# Designing a helical minibinder against a TetR family regulator

The target is a TetR family transcriptional regulator from Bacillota, or possibly one domain of it.

Target sequence: MNTKNNSRSRETRERLKEALLRLLARRDILDVTVSRLCQEAGVNRSTFYSHYDSIGDLMEELEQEIGANLMRRFRGDNYDGEHPFSPGHLLPILEHIRDNRDFYRVYLSQSTAQHRLDWAFGQLLEWYVRPLLRGLSVEEEAIAYYFAFFRAGFLALIQQWLQNRCQEEPEVILSYVQNLLRLPEIEGEQV

The site is largely helical, with loops along one side. It mixes charged side chains with nonpolar and aromatic ones, and a 63-residue minibinder meets it with two helices.

Starting binder: SELKEYAEEILEESEEKLKEAKEKLEKAGDDDDDLELLGDQFGYAKKMNRRAKSDYEFVVKNE

Here is the predicted structure of the unmutated complex.
């Protein structure tokens, strides 16, 4: 039985999560042992097992915390009438990624987590994107195509940003997305 | 549904990985230099399999 509500227990869990991320920056999770993790965190193996049964349990807890942080940013920013790709929806996401860049750089590069990413985007499409686009009268047949296009492009842009250690401010990255979505039209010829 | 398909694929992969990790650990001798690593890989595979089963059950119940 662990002591998750104890302040010392919380500090130990945070040290283990930080150590895991440092190790994963240079190695695959399948090459991480509990002994190496504990050495990195400065804790005993017995302390690790008082909180977790495996490195997978630790990784799951970290993933859940990151996901809850992201979900709070979405739900706290009610944008009735805005499409899901608007600045009001995208900026909180970019800020979240920058604030958790050590996690996202490692997570997006792990092949063992690829299906978890597909699962997360499937939920985002069904829970968030589809209802908003329906509310804007976007045809049902088009919604999946629009989401697939944006997902692929946005992920690629985010991966490049993470490779640059998120040096650019989130607002700069947002402006790149918005410039692509607002490419000049030839209205002068059609008016 | 796409969510159900993802959950099924993850579950199938996790079962295969668990089987592989268990076999590698069972083949290791008591003095194998990799014994701790193989044990930890087995523990990781068990956890991933448990997550995959839980996700699949969630999707089936909420279809």
């Amino acid at each position: 039985m662990n002591t998750k509500n104890n302040s010392r227990s919380r500090e130990t869990r945070e040290r283990l999560k930080e150590a895991l991320l440092r190790l994963l920056a240079r190695r695959d999770i399948l090459d991480v042992t509990v002994s190496r993790l504990c050495q990195e965190a400065g804790v005993n193996r017995s302390t690790f097992y008082s909180h977790y049964d495996s490195i997978g349990d630790l990784m799951e807890e970290l993933e859940q915390e990151i996901g809850a942080n992201l979900m709070r940013r979405f739900r706290g920013d009610n944008y009735d009438g805005e499409h899901p790709f608007s600045p009001g929806h995208l900026l909180p996401i970019l800020e979240h990624i920058r604030d958790n860049r050590d996690f996202y750089r490692v997570y997006l590069s792990q092949s063992t987590a690829q299906h978890r990413l597909d699962w997360a985007f499937g939920q985002l499409l069904e829970w968030y994107v589809r209802p908003l686009l329906r509310g804007l009268s976007v045809e049902e047949e088009a919604i999946a195509y629009y989401f697939a296009f944006f997902r692929a492009g946005f992920l690629a842009l985010i991966q490049q940003w993470l490779q640059n250690r998120c040096q650019e401010e989130p607002e700069v990255i947002l402006s790149y997305v918005q410039n692509l979505l607002r490419l000049p039209e030839i209205e002068g010829e059609q008016v | 549904s796409e969510l159900k398909e993802y959950a099924e694929e993850i579950l199938e992969e996790s079962e295969e990985k668990l089987k592989e990790a268990k076999e590698k650990l069972e083949k290791a001798g008591d003095d194998d230099d990799d014994l701790e690593l193989l044990g930890d890989q087995f523990g990781y595979a068990k956890k991933m399999n448990r997550r995959a089963k839980s996700d699949y059950e969630f999707v089936v119940k909420n279809e």

Every structure and binding effect described here comes from computation, and none is measured. Each step makes two substitutions in the parent sequence, the best design so far, so an outcome belongs to the pair. Substituted positions are always the binder's.

## The loop contacts and the two binder helices

Step 1 changes L to Y at position 37 and F to W at position 58, both in helix 2. L37 rests on the target's loop residues D31 and T33, while F58 has no lasting partner. Predicted binding is greatly reduced, and the model cannot place the binder reliably. Both side chains grow, so crowding is a possible cause.

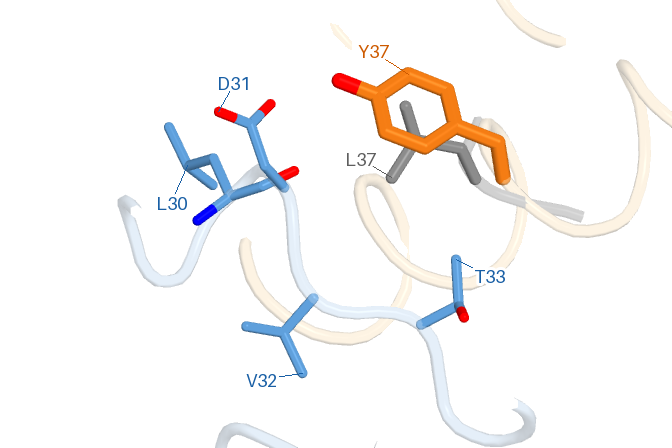
L to Y at position 37, overlaid on the parent's pose near target D31 and T33, with the old side chain gray, the new one orange and target residues blue. Only one of the repeated predictions is pictured each time, with dashes for its possible hydrogen bonds; the text counts only contacts that most of the models share.

Step 2 changes E to D at position 13, in helix 1, and S to R at position 54, in helix 2. E13 touches and hydrogen-bonds to target H115, and S54 makes no consistent contact. The variant ranks higher and becomes the parent sequence. D13 keeps both interactions, and R54 forms a salt bridge with target E60. That added charge pair may explain the gain, though the shorter acid could also contribute.

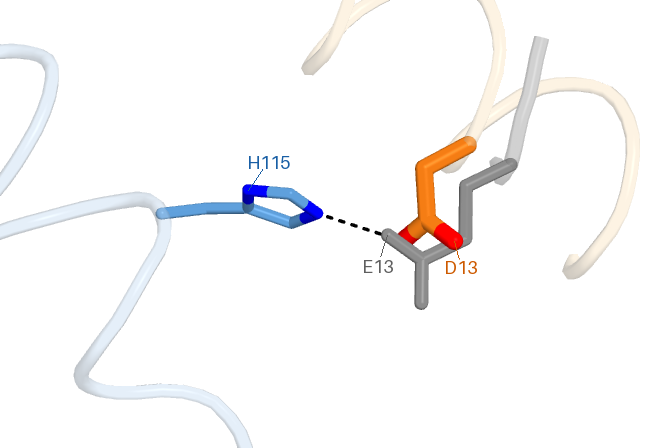
E to D at position 13, beside target H115.

Step 3 changes L to A at position 37 and D to I at position 40. L37 covers target D31 and T33, while D40 lies against target V34 and hydrogen-bonds to its backbone. By the model, this variant is far less likely to bind, and its placement is uncertain. Alanine offers little packing surface and isoleucine's side chain cannot hydrogen-bond, so either could weaken the hold.

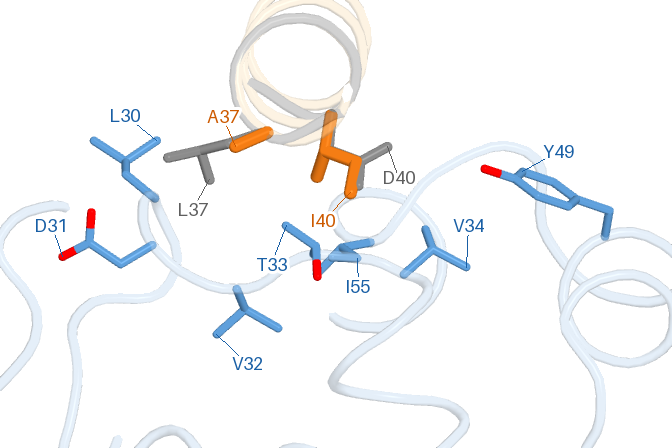
L to A at position 37 and D to I at position 40, overlaid on the parent's pose near target D31, T33 and V34.

Step 4 changes L to V at position 37, on the same loop, and D to P at position 55. D55 forms a salt bridge with target R116 and touches target W119. The design scores far below the parent, with no dependable pose. Proline removes the charge and probably distorts helix 2, so valine's own effect is unclear.

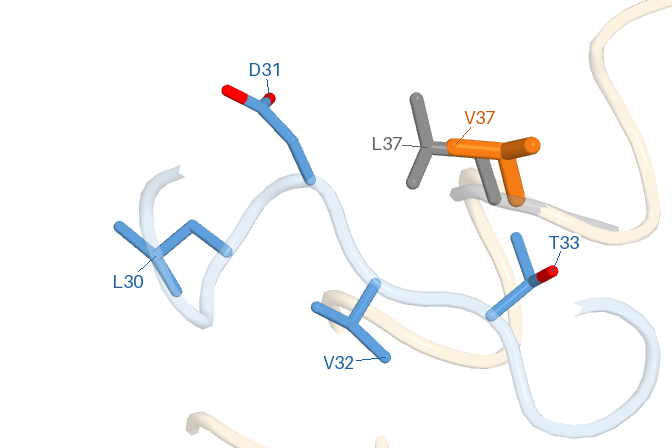
L to V at position 37, overlaid on the parent's pose near target D31 and T33.

## The target helix around W119

Step 5 changes Y to I at position 6 and D to H at position 55. Y6 sits against target D118 and G122, and D55 pairs with target R116. Predicted binding falls sharply, and no clear arrangement emerges. Losing the salt bridge or the tyrosine's broad surface could be responsible.

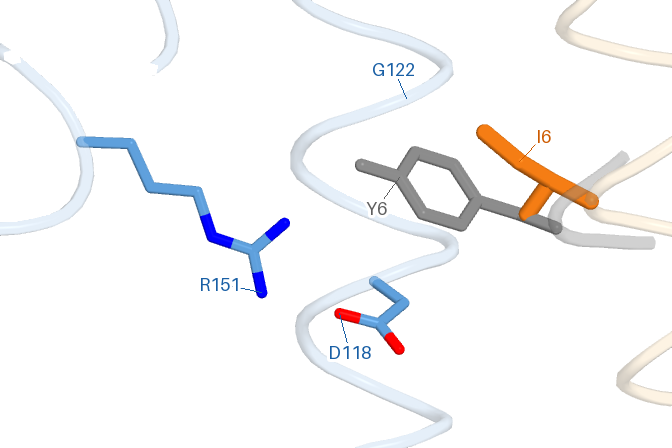
Y to I at position 6, overlaid on the parent's pose near target D118 and G122.

Step 6 changes E to G at position 2 and M to L at position 48. E2 only grazes target L125, R130 and A144, and M48 rests on target G56. The variant ranks much lower and lacks a reliable pose. Such modest contacts do not explain so large a loss.

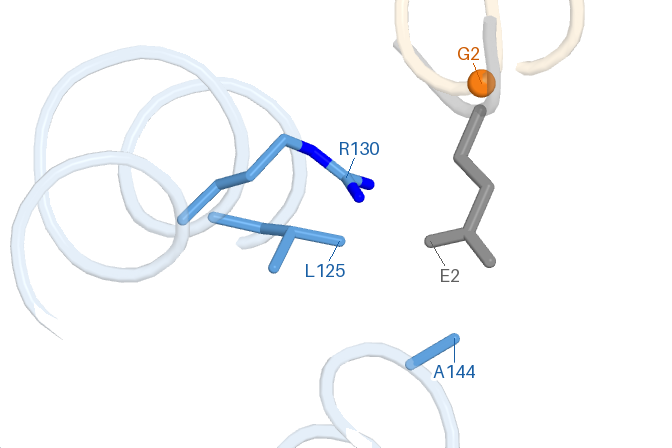
E to G at position 2, overlaid on the parent's pose near target L125, R130 and A144.

Step 7 changes I to L at position 10 and D to T at position 40. I10 lies on target H115 and W119, and D40 bonds to the backbone of target V34. Predicted binding is strongly reduced. L10 retains only H115, while T40 touches target L30 and bonds to the backbone of target V32 instead. Binder D13 also loses H115. New contacts, including a salt bridge from binder E2 to target R130, apparently cannot offset the disturbance to both helices.

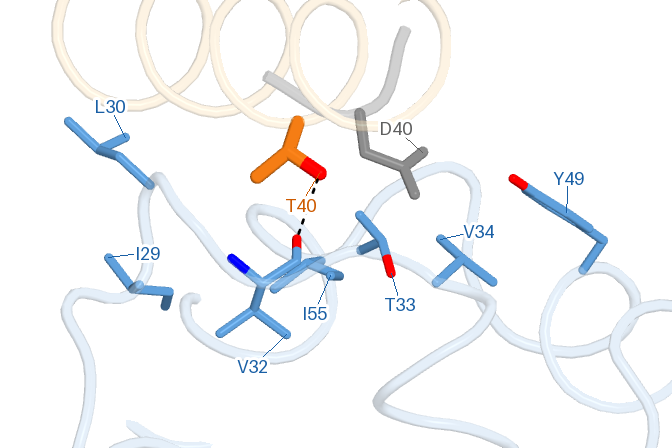
D to T at position 40, among target L30, V32 and V34.

## Polar contacts along both helices

Step 8 changes E to D at position 36 and K to R at position 47. E36 touches target T33, hydrogen-bonds to the side chain and backbone of target S35, and pairs with target R45. K47 lies over target G56 and forms salt bridges with target D57 and E60. The design scores well below the parent, and the model settles on no pose. Both charges are preserved, which suggests that reach or shape matters.

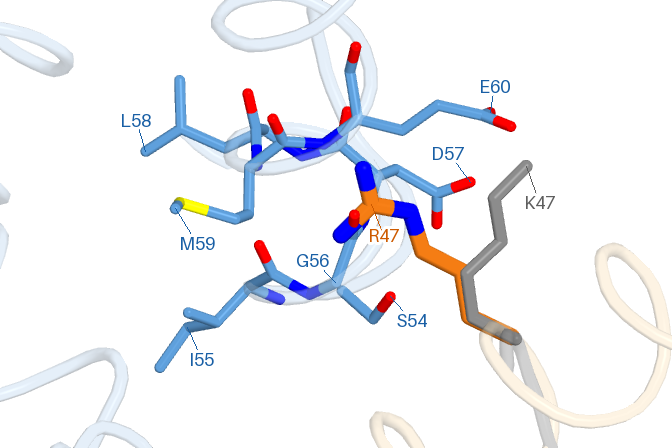
K to R at position 47, overlaid on the parent's pose near target G56, D57 and E60.

Step 9 changes E to Y at position 36 and D to Y at position 40, the acids that hold target S35, R45 and V34. The model finds binding much less likely and gives no trustworthy placement. Two bulky, neutral rings probably cannot reproduce this compact polar network.

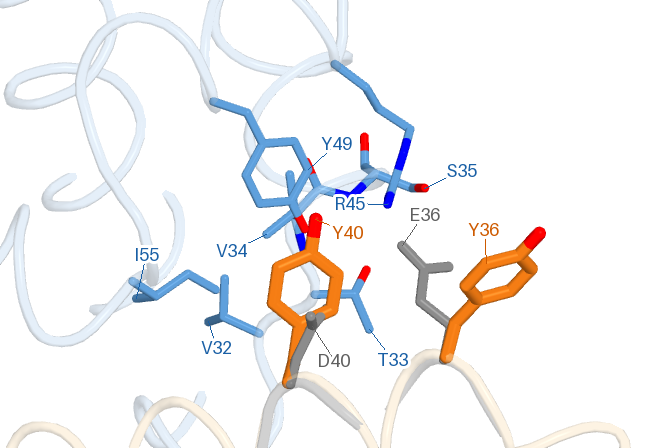
E to Y at position 36 and D to Y at position 40, overlaid on the parent's pose near target V34, S35 and R45.

Step 10 changes K to Y at position 47 and D to N at position 55. K47 pairs with target D57 and E60, and D55 with target R116. The variant ranks lower. Y47 touches target G56 and E60, and N55 stays on target W119, but their salt bridges are gone. Binder R50 picks up target D57, while binder I10, M48 and R51 each lose a packing contact. The missing charge pairs are a plausible cause.

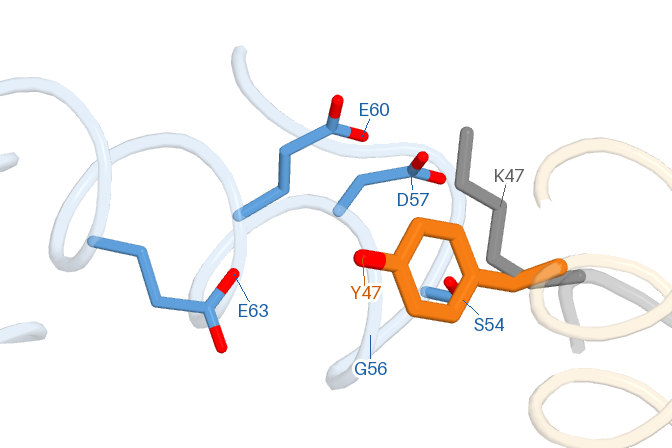
K to Y at position 47, beside target G56, D57 and E60.

Step 11 changes D to S at position 13 and R to Y at position 54. D13 bonds to target H115, and R54 pairs with target E60. Predicted binding drops steeply, leaving the pose unresolved. Serine may be too short to reach the histidine, and tyrosine cannot form the salt bridge.

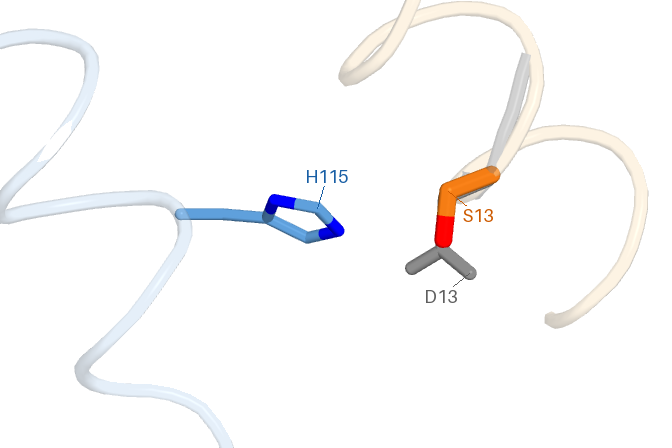
D to S at position 13, overlaid on the parent's pose near target H115.

## The surface around target G56 and its flanks

Step 12 changes Y to H at position 6 and Y to F at position 44. Y6 contacts target D118 and G122, and Y44 nestles among target I29, L30, G56 and T112. Predicted binding is essentially unchanged, and the parent stays. H6 keeps only D118, while F44 keeps all four partners. The ring at 44 thus seems to matter more than its hydroxyl.

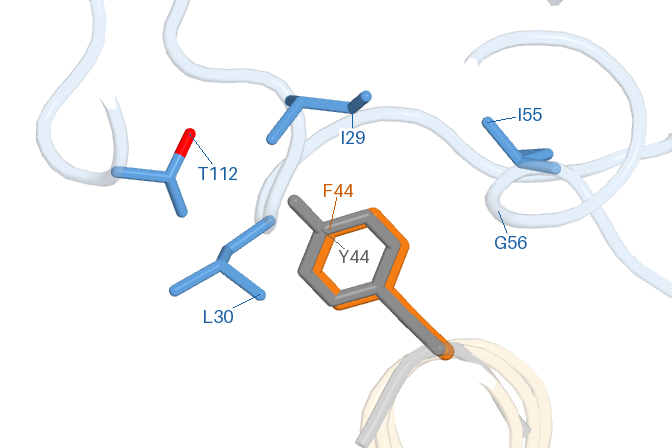
Y to F at position 44, among target I29, L30, G56 and T112.

Step 13 changes L to M at position 37 and K to F at position 47. L37 rests on target D31 and T33, and K47 spans target G56, D57 and E60. The design scores about level with the parent, which is retained. Both new residues keep those packing partners, although F47 forms no salt bridges. Binder R50 gains one with target D57 and binder F58 reaches target W127, while the packing losses of step 10 recur. Lysine's charge therefore looks dispensable, which points toward D55 as a cause of the loss in step 10.

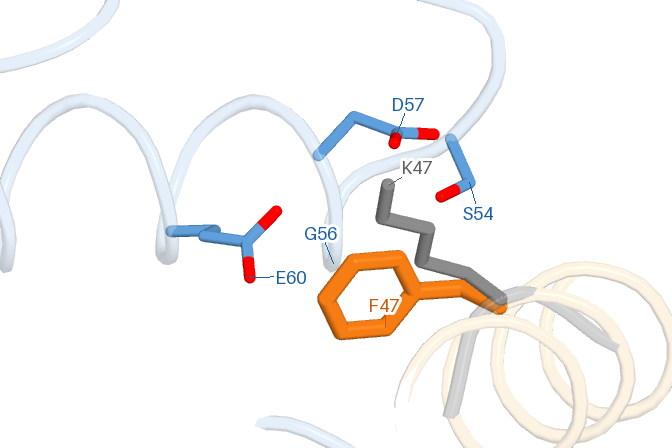
K to F at position 47, beside target G56, D57 and E60.

Step 14 changes E to L at position 36 and L to R at position 37. E36 engages target S35 and R45, and L37 covers target D31 and T33. The variant ranks far lower, with no well-defined pose. Leucine cannot make the glutamate's polar bonds, and arginine may fit the loop poorly despite the nearby acid.

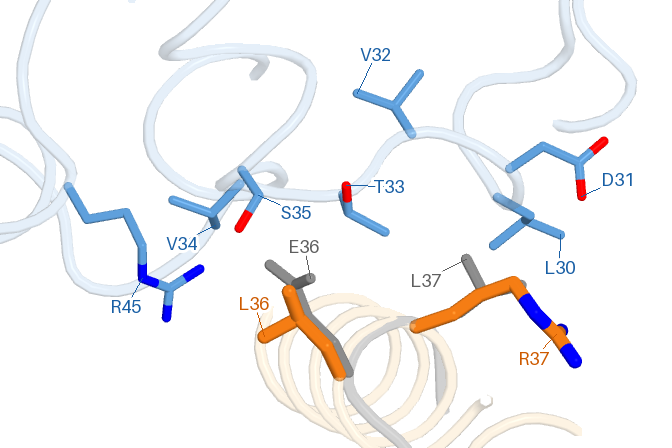
E to L at position 36 and L to R at position 37, overlaid on the parent's pose near target D31, T33, S35 and R45.

Step 15 changes Y to I at position 6 and K to H at position 47. Y6 touches target D118 and G122, and K47 pairs with target D57 and E60. Predicted binding is improved, and this becomes the parent sequence. I6 keeps D118. H47 packs against target G56, D57 and E60 and hydrogen-bonds to all three, reaching G56 through its backbone. Binder E2 gains a salt bridge with target R130, while binder M48 leaves G56. Histidine's combination of packing and hydrogen bonding may explain the gain. Since I6 is accommodated here, H55 becomes the likelier problem in step 5.

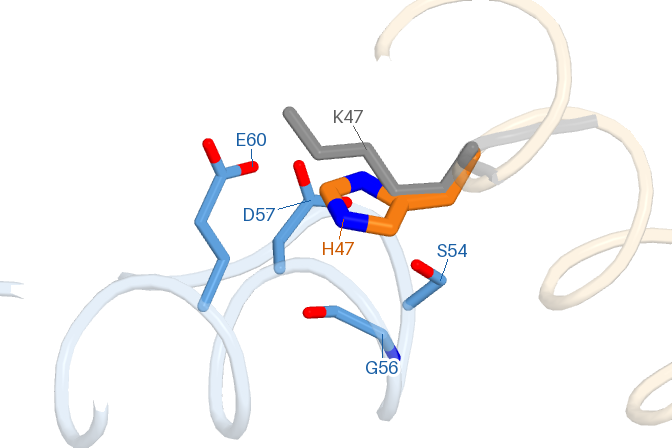
K to H at position 47, beside target G56, D57 and E60.

## The edges of the interface

Step 16 changes R to S at position 50 and F to V at position 58. R50 just brushes target D57, and F58 leans on target W127. The variant ranks about the same and is not carried forward. S50 has no regular partner, and V58 still reaches W127, so neither position seems to need its large side chain.

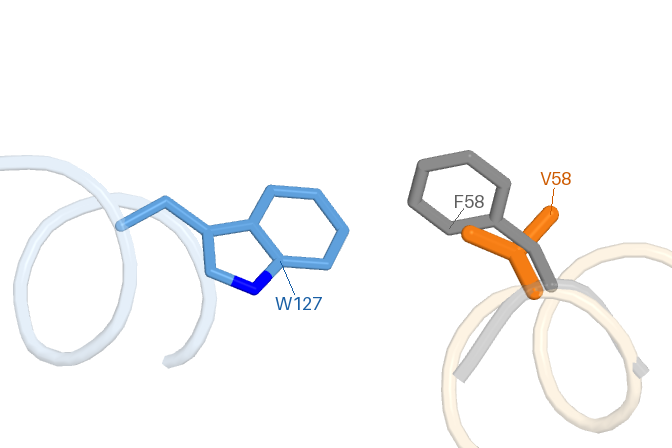
F to V at position 58, beside target W127.

Step 17 changes L to E at position 3 and E to R at position 36. L3 fits among target W119, G122, Q123, E126 and W127, while E36 holds target S35 and R45. By the model, the design is much less likely to bind. E3 finds no stable contact, and R36 keeps a hydrogen bond to S35 but brings like charge close to R45. The binder shifts, gaining some contacts while its E2 loses target R130. Lost nonpolar packing and charge repulsion probably both contribute.

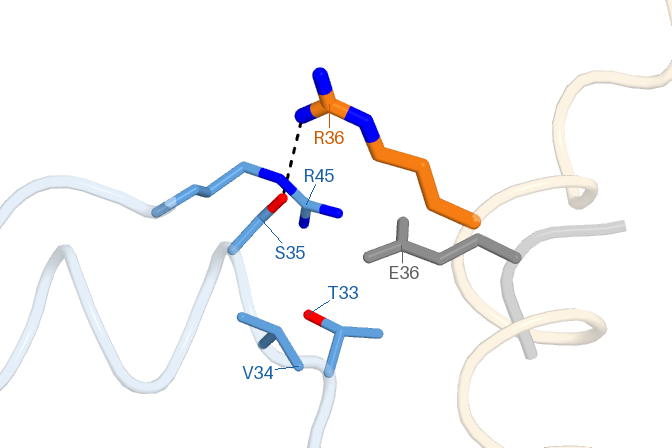
E to R at position 36, near target S35 and R45.

## What the target asks of a binder

The best design comes from step 15 and carries I6, D13, H47 and R54. It ranks above the starting binder, and its interface is predicted with confidence.

Final binder: SELKEIAEEILEDSEEKLKEAKEKLEKAGDDDDDLELLGDQFGYAKHMNRRAKRDYEFVVKNE

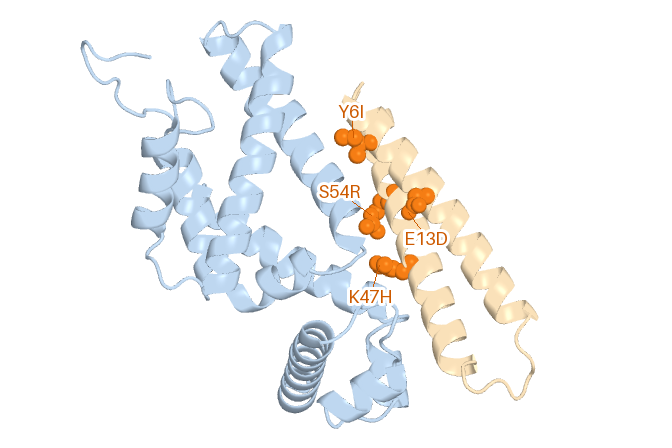
The final complex, with the target pale blue, the binder pale orange and side chains that differ from the start as orange spheres.

Because substitutions come in pairs, each preference is an inference. On binder helix 1, the predictions favor nonpolar L3 and I10 against target W119, and an acid at 13 for target H115. On helix 2, they favor E36 for target S35 and R45, D40 for the target's V34 backbone, and D55 for target R116. Every variant that replaces one of these three acids ranks lower.

Between them, the model favors leucine or methionine at 37 and an aromatic ring at 44. The target's acidic patch at D57, E60 and E63 suits a hydrogen-bonding histidine at 47, with arginines at 51 and 54. Positions 6, 50 and 58 appear more permissive. The predictions argue against proline within helix 2, a charge at 3, a positive residue facing target R45, and shortening or neutralizing E36.